# Substitutions in a minibinder against a Spirochaetales protein

The target is the large polyvalent protein-associated domain-containing protein from Spirochaetales.

Target sequence, possibly a single domain: MTEDELHQLKRELYKWAKQNLRGQKVTNVDSGNIIEISAQGIGEWYSKSKSEEQIKSITLLTEILQSARLTHTSKNTHSERKNAPTFEYYECPIEIDEKGFNAVTSIKVVIENVGDRRIYYHHYLGDLKNQTALNSSAPTN

Starting binder sequence: MSESEKLIELLKEALKKGDAKLIRELISKGIEVNRRIRLSKRNGKYQLRFDIKYKGKKYYFRIPYKKFQ

Predicted structure:
Amino acid sequence: MTEDELHQLKRELYKWAKQNLRGQKVTNVDSGNIIEISAQGIGEWYSKSKSEEQIKSITLLTEILQSARLTHTSKNTHSERKNAPTFEYYECPIEIDEKGFNAVTSIKVVIENVGDRRIYYHHYLGDLKNQTALNSSAPTN
Amino acid sequence: MSESEKLIELLKEALKKGDAKLIRELISKGIEVNRRIRLSKRNGKYQLRFDIKYKGKKYYFRIPYKKFQ
Repeated sequence: MTEDELHQLKRELYKWAKQNLRGQKVTNVDSGNIIEISAQGIGEWYSKSKSEEQIKSITLLTEILQSARLTHTSKNTHSERKNAPTFEYYECPIEIDEKGFNAVTSIKVVIENVGDRRIYYHHYLGDLKNQTALNSSAPTN
Repeated sequence: MSESEKLIELLKEALKKGDAKLIRELISKGIEVNRRIRLSKRNGKYQLRFDIKYKGKKYYFRIPYKKFQ
């Protein structure tokens, strides 16, 4: 798929997501938590998704949120900002299969805790083992 | 059909419908469910795959994804 075709697909899926996903509440089977899909989360996906796989994954968002496994939560053990958001992190395994070839990674999902609400913040594909994920020497600022 | 097989069929229907309450109830009875997504990069198709284990037996179940073929 060409770069132009991906941009067009992404724009079409963004419109679809705003009309069909925004405001939905999804119960995560693993945690029992109810997760709300927000316009902000859809905007983050739109802003940050670049690969065909990342872009197309929005069509599975409700299935991802239902099926993902809760891996950890952020701890607010010594935050001066008692109202600062905390986060829950989920993973949903994904196999990328081309005939006779199989690669494994996960869809990573970030959920923002705002009071009692759990709000979809964004999701992305994990690195394919992800040699890029091991590059810890990348500049931070 | 055995009682175990009846529970697995009920789980398959709950997975198809996305009935999270029923899925959690069945998991509480000792059914292990591992979920993964499979993407065929060549044709861009997605499917949900479930690896189910109950009482030492394994079951494989998939839901073909029809959106945006």

All structures and outcomes below are computed, with each effect judged at a predicted interface rather than measured.

1. Introduced into this binder, K66A is a predicted improvement for binding. Neither lysine nor alanine at this loop position makes a lasting contact with the target, so the contacts do not explain the gain. The variant becomes the running best.

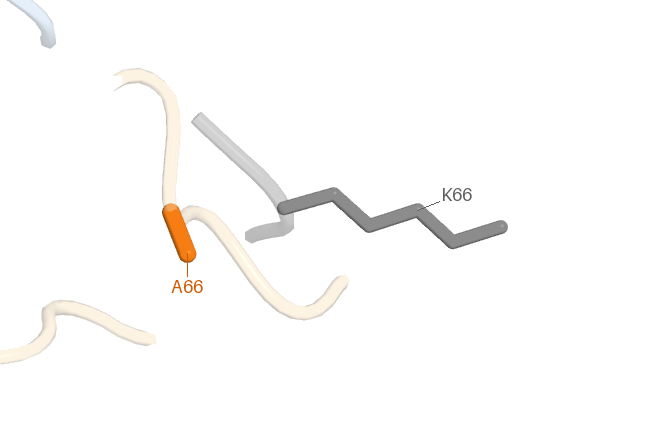
K66A, with the old side chain in gray and the new in orange; target residues, blue in close-ups, are too distant to appear here. Each close-up shows one of several predicted models, with close polar atoms joined by dashes; only those that persist from model to model count as bonds in the text.

2. The R38Y, S40Y variant is expected to bind less tightly than the running best. In the binder's first strand, Arg38 forms a salt bridge with target Asp97, whereas the uncharged Tyr38 rests against target Glu95. Binder position 40 only grazes Asp97 as either serine or tyrosine, and binder Ile37 loses contact with target Leu60. Removing a positive charge beside two acidic residues is a plausible cost, though the substitutions are not tested separately. Neither is kept.

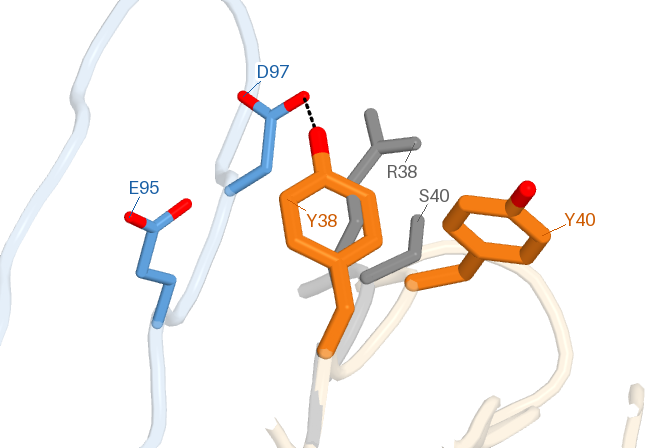
R38Y and S40Y with target Glu95 and Asp97.

3. With L39F and F68Y, the binder is predicted to bind more readily. In the first strand, Leu39 touches target Glu53; the larger Phe39 also reaches Glu52 and Lys56 while keeping the backbone hydrogen bonds to target Glu95 and Asp97. Near the binder's C terminus, Tyr68 preserves the ring's packing against target Leu13 and Trp16, adds Leu9, and hydrogen-bonds to Glu12. Each substitution extends an existing contact, so either could account for the gain. Both are carried forward.

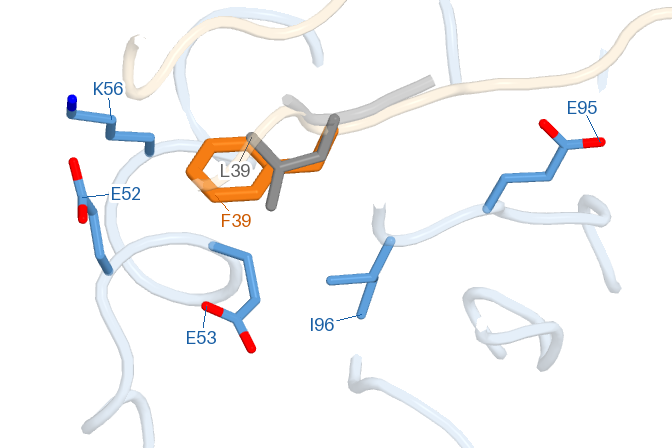
L39F with target Glu52, Glu53, Lys56, Glu95 and Ile96.

4. If we introduce Y46D, the prediction is much looser binding. Tyr46, in the binder's second strand, lies across target Glu53, Lys56, Ser57, Leu60 and Ile94 and hydrogen-bonds to the backbone of Glu53. The short aspartate only brushes Lys56. It probably leaves a partly nonpolar surface poorly covered while bringing negative charge near Glu53. Tyr46 stays.

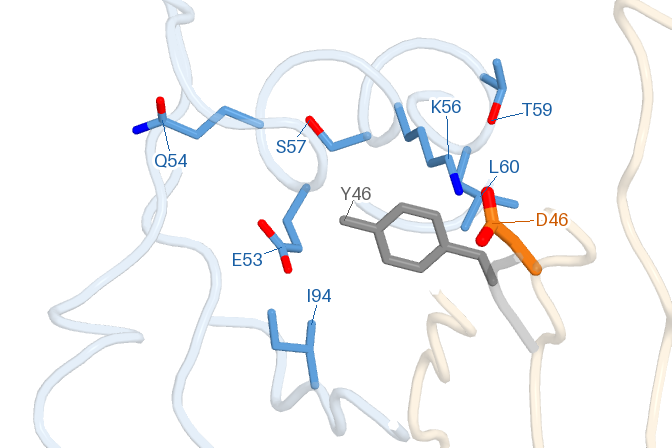
Y46D with target Glu53, Lys56, Ser57, Leu60 and Ile94.

5. In this binder, A20L is a predicted setback. Ala20, in the second helix, sits against target Thr27, but leucine finds no stable partner. Binder Ile23 and Arg24 also lose contacts with target Val29, and binder Gly18 loses its hydrogen bond to target Gln66. The spread of losses suggests that the larger side chain displaces the helix. The substitution is dropped.

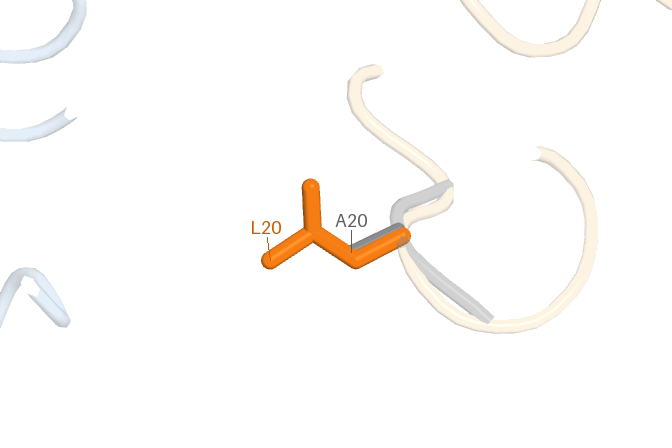
A20L, with the old binder laid onto the new pose and no target residue near enough to draw.

6. The Y46M variant is expected to bind more tightly than the running best. Methionine retains the packing against target Glu53, Lys56, Ser57 and Leu60, though it gives up Ile94 and the hydrogen bond. Nearby, binder Ile37 gains contact with target Ile64. Taken with Y46D, this suggests that position 46 needs nonpolar bulk more than a hydroxyl, and that a flexible chain fits better than a rigid ring. Met46 joins the running best.

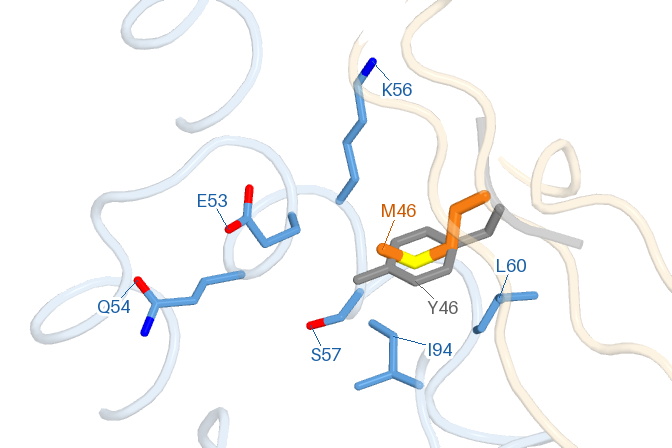
Y46M with target Glu53, Lys56, Ser57, Leu60 and Ile94.

7. Carrying I37D and R38K, the binder is predicted to bind far less readily. Binder Ile37 fits into a hydrophobic patch formed by target Ile64, Cys92, Ile94 and Ile107. Aspartate keeps the backbone hydrogen bonds to target Pro93 and Glu95 but touches only Ile94 of that patch. Binder Lys38 still meets target Asp97, without the salt bridge. Placing a carboxylate among nonpolar groups is probably the larger penalty, although both changes may contribute. Neither is kept.

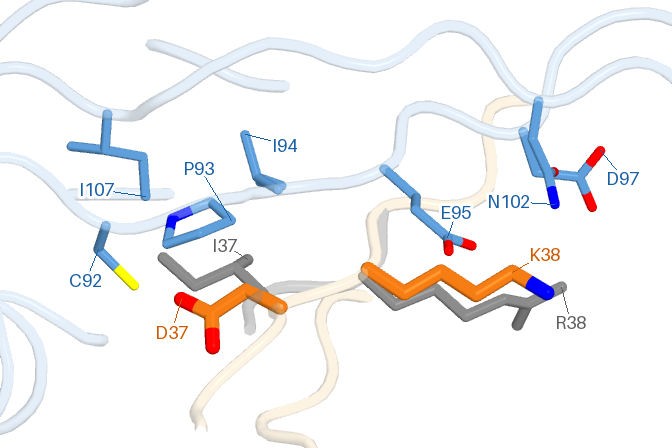
I37D and R38K with target Cys92, Ile94, Glu95, Asp97 and Ile107.

8. If we introduce I23M, R24L and F39D, predicted binding is far poorer. The binder cannot be placed reliably on the target, so the new contacts are unknown. In the running best, binder Ile23 and Arg24 lie against target Val29, and Arg24 hydrogen-bonds to the backbone of Val29 and Asp30, which a leucine side chain cannot do. Binder Asp39 would also face target Glu52 and Glu53, inviting repulsion. The cause cannot be isolated, and all three are discarded.

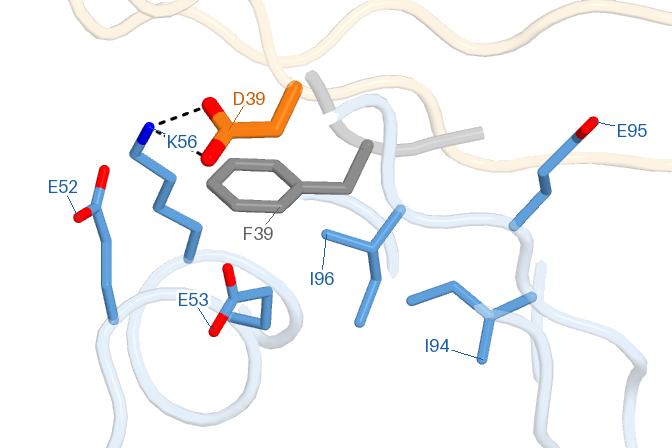
F39D with target Glu52, Glu53, Lys56 and Ile96.

9. Introduced together, R24Y and I37N are a large predicted setback. Again, no trustworthy binding arrangement emerges. Tyrosine may be unable to reproduce the hydrogen bonds of binder Arg24 to the target backbone, and asparagine would put a polar amide in the hydrophobic patch occupied by binder Ile37. The running best is unchanged.

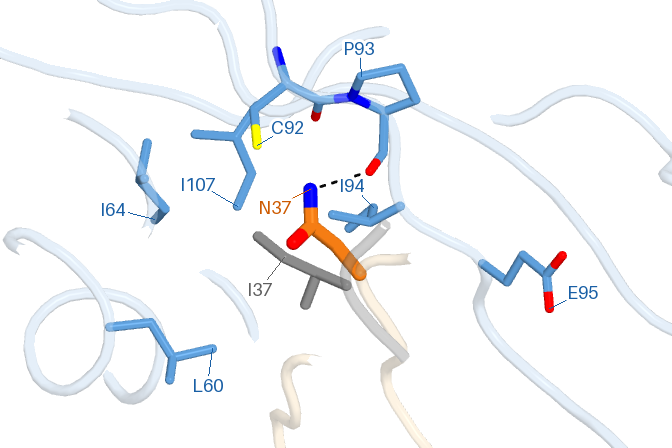
I37N with target Leu60, Ile64, Cys92, Ile94 and Ile107.

10. The I37F, F39I, F50T variant is expected to bind much less tightly than the running best. Binder Phe37 keeps the isoleucine's contacts and adds target Leu60 and Glu63. Binder Ile39 exchanges target Glu52 for Ile94, and Thr50, in the second strand, loses a glancing contact with target Ser67. These contacts do not readily explain so large a fall. The ring at 37 may crowd its site, or replacing Phe50 may disturb the binder's own packing. None is retained.

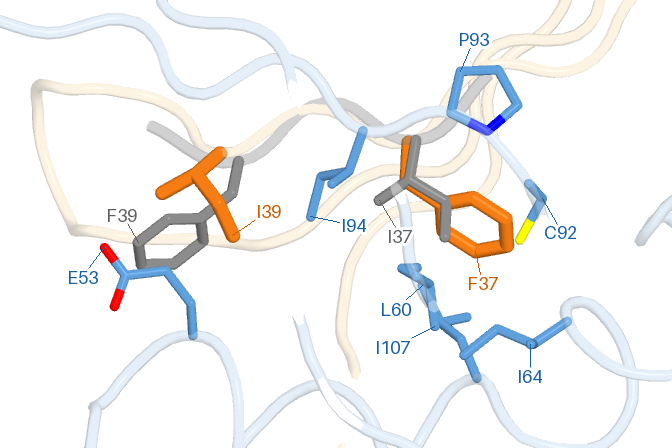
I37F and F39I with target Glu53, Leu60, Ile64, Ile94 and Ile107.

11. With R42S, the binder is predicted to bind about as before. This loop position only skims target Asp97 with either side chain, so there appears to be little to lose. Arg42 stays.

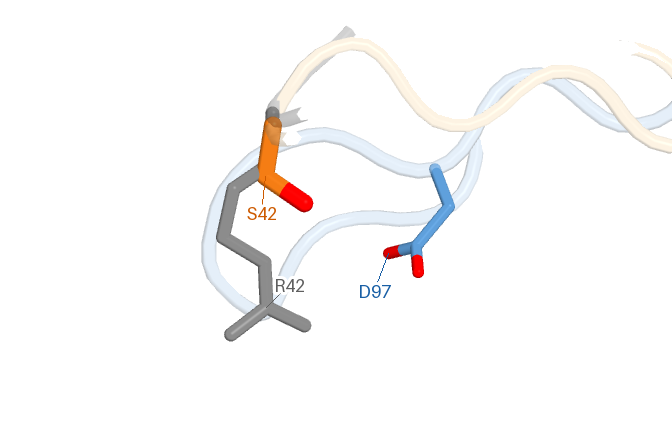
R42S with target Asp97.

12. If we introduce F39K, predicted binding holds roughly steady. Lysine forms salt bridges with target Glu52, Glu53 and Asp97, but gives up the ring's packing against target Ile96 and the backbone hydrogen bonds to Glu95 and Asp97. Binder Arg38 also loses its salt bridge to Asp97. Charge pairing seems to offset these losses without exceeding them, and Phe39 is retained.

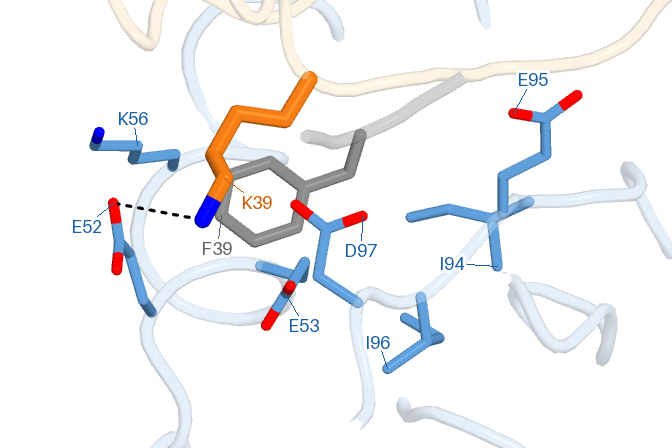
F39K with target Glu52, Glu53, Ile96 and Asp97.

13. Introduced into this binder, Y65D is predicted to be about neutral for binding. The loop residue Tyr65 leans on target Thr59 and Leu60, whereas aspartate makes no persistent contact. This packing apparently contributes little, in contrast to that at binder position 46, where the same exchange is costly. The running best keeps Tyr65.

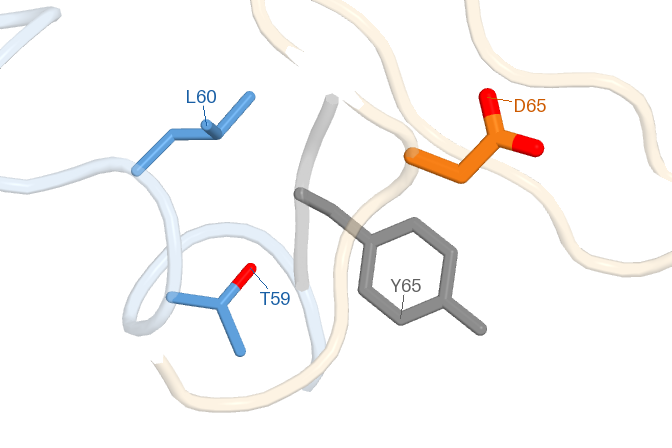
Y65D with target Thr59 and Leu60.

14. The A20F variant is expected to bind less tightly than the running best. Phenylalanine keeps the alanine's contact with target Thr27 and adds Val29 and Gly32, so lost contacts are not the explanation. Together with A20L, the result suggests that this part of the helix sits best against the target with a small side chain. The substitution is set aside.

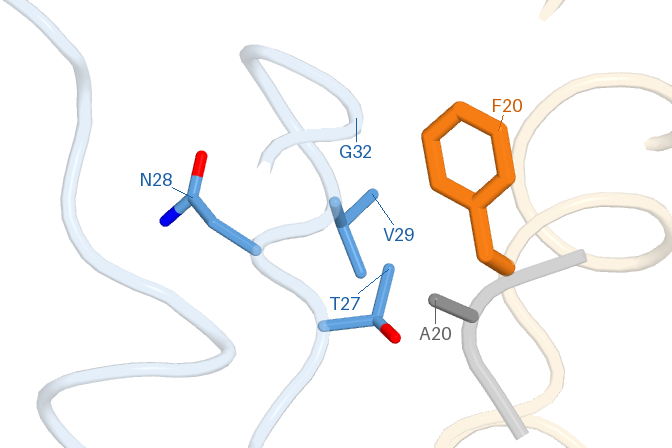
A20F with target Thr27, Asn28, Val29 and Gly32.

15. Carrying R35L, the binder is predicted to bind more readily. Arg35, in the first strand, touches target Ser67 and hydrogen-bonds to its backbone. Leucine loses that bond but lies against both Ser67 and Cys92, at the edge of the target's hydrophobic patch, where a nonpolar side chain plausibly fits better. Other contacts shift too: binder Asn34 hydrogen-bonds to target Arg69, and binder Ile37 and Leu48 reach target Leu60, although Ile37 leaves Cys92 and Ile107. Leu35 is carried forward.

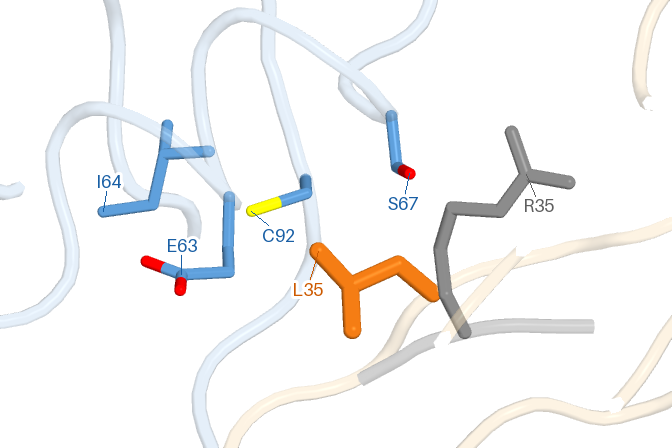
R35L with target Glu63, Ile64, Ser67 and Cys92.

16. If we introduce A20S, I27M and L48A, the prediction is tighter binding. Binder Ser20 remains small, stays against target Thr27 and adds a hydrogen bond to its backbone. Farther along the same helix, binder Met27 settles onto target Val29, which isoleucine scarcely reaches. In the second strand, Ala48 contacts target Leu60 and Glu63, as leucine does. Binder Ile37 also regains target Ile107, and binder Phe50 meets target Ser67. No single substitution can be credited, and all three enter the running best.

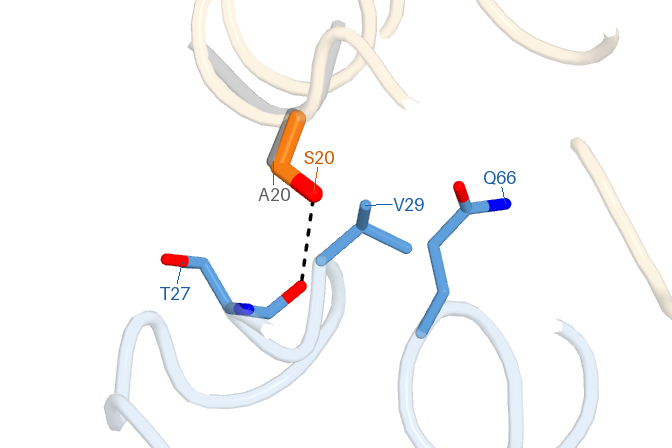
A20S with target Thr27, Val29 and Gln66.

17. In this binder, F39Y is predicted to leave binding about the same. Tyrosine preserves the phenylalanine's contacts, adds packing against target Lys56, and hydrogen-bonds to Glu52 and Lys56. These bonds may simply replace ones that the charged groups would make with water. Phe39 stays.

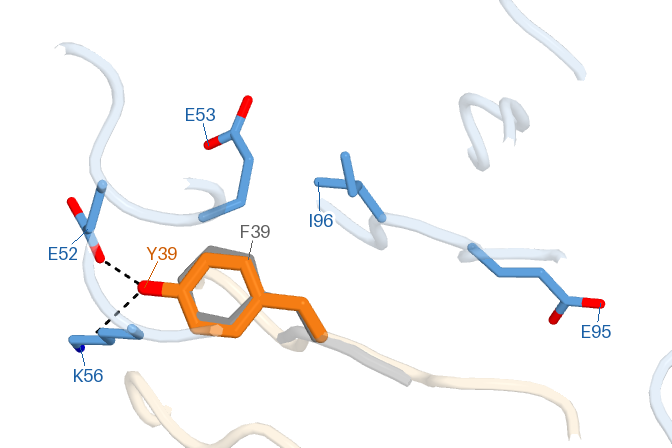
F39Y with target Glu52, Glu53, Lys56, Glu95 and Ile96.

The best design overall is variant 16, which carries A20S, I27M, R35L, L39F, Y46M, L48A, K66A and F68Y. It is predicted to bind far better than the starting design, and its interface is modelled with confidence.

Final binder sequence: MSESEKLIELLKEALKKGDSKLIRELMSKGIEVNLRIRFSKRNGKMQARFDIKYKGKKYYFRIPYAKYQ

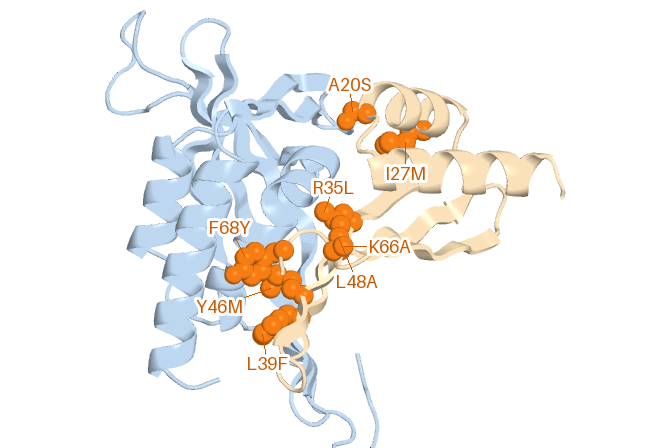
The final complex, with the target in pale blue, the binder in pale orange and side chains that differ from the start as orange spheres.

For this target, the predictions favor a binder whose first strand pairs, through the backbone at positions 37, 39 and 41, with target Pro93, Glu95 and Asp97. Along that strand, Leu35 and Ile37 supply aliphatic side chains to the hydrophobic patch around target Ile64 and Ile94, while Arg36 and Arg38 complement target Glu95 and Asp97. Binder position 39, facing target Glu52 and Glu53, does about equally well with phenylalanine, tyrosine or lysine.

Around the strand, the predictions favor a long nonpolar side chain at binder position 46, with methionine the best tried, and a small one at position 20 against target Thr27. The best design also covers target Val29 with binder Ile23, Arg24 and Met27, and sets binder Tyr68 against target Leu13 and Trp16, although these contributions are not isolated.

The clearest things to avoid are bulk at binder position 20 and aspartate at 46. Variants with several substitutions also caution against polar or aromatic residues at 37, aspartate at 39, and replacing Arg24 or Arg38. Added contacts alone do not ensure better predicted binding; the size and polarity of each side chain need to suit its site.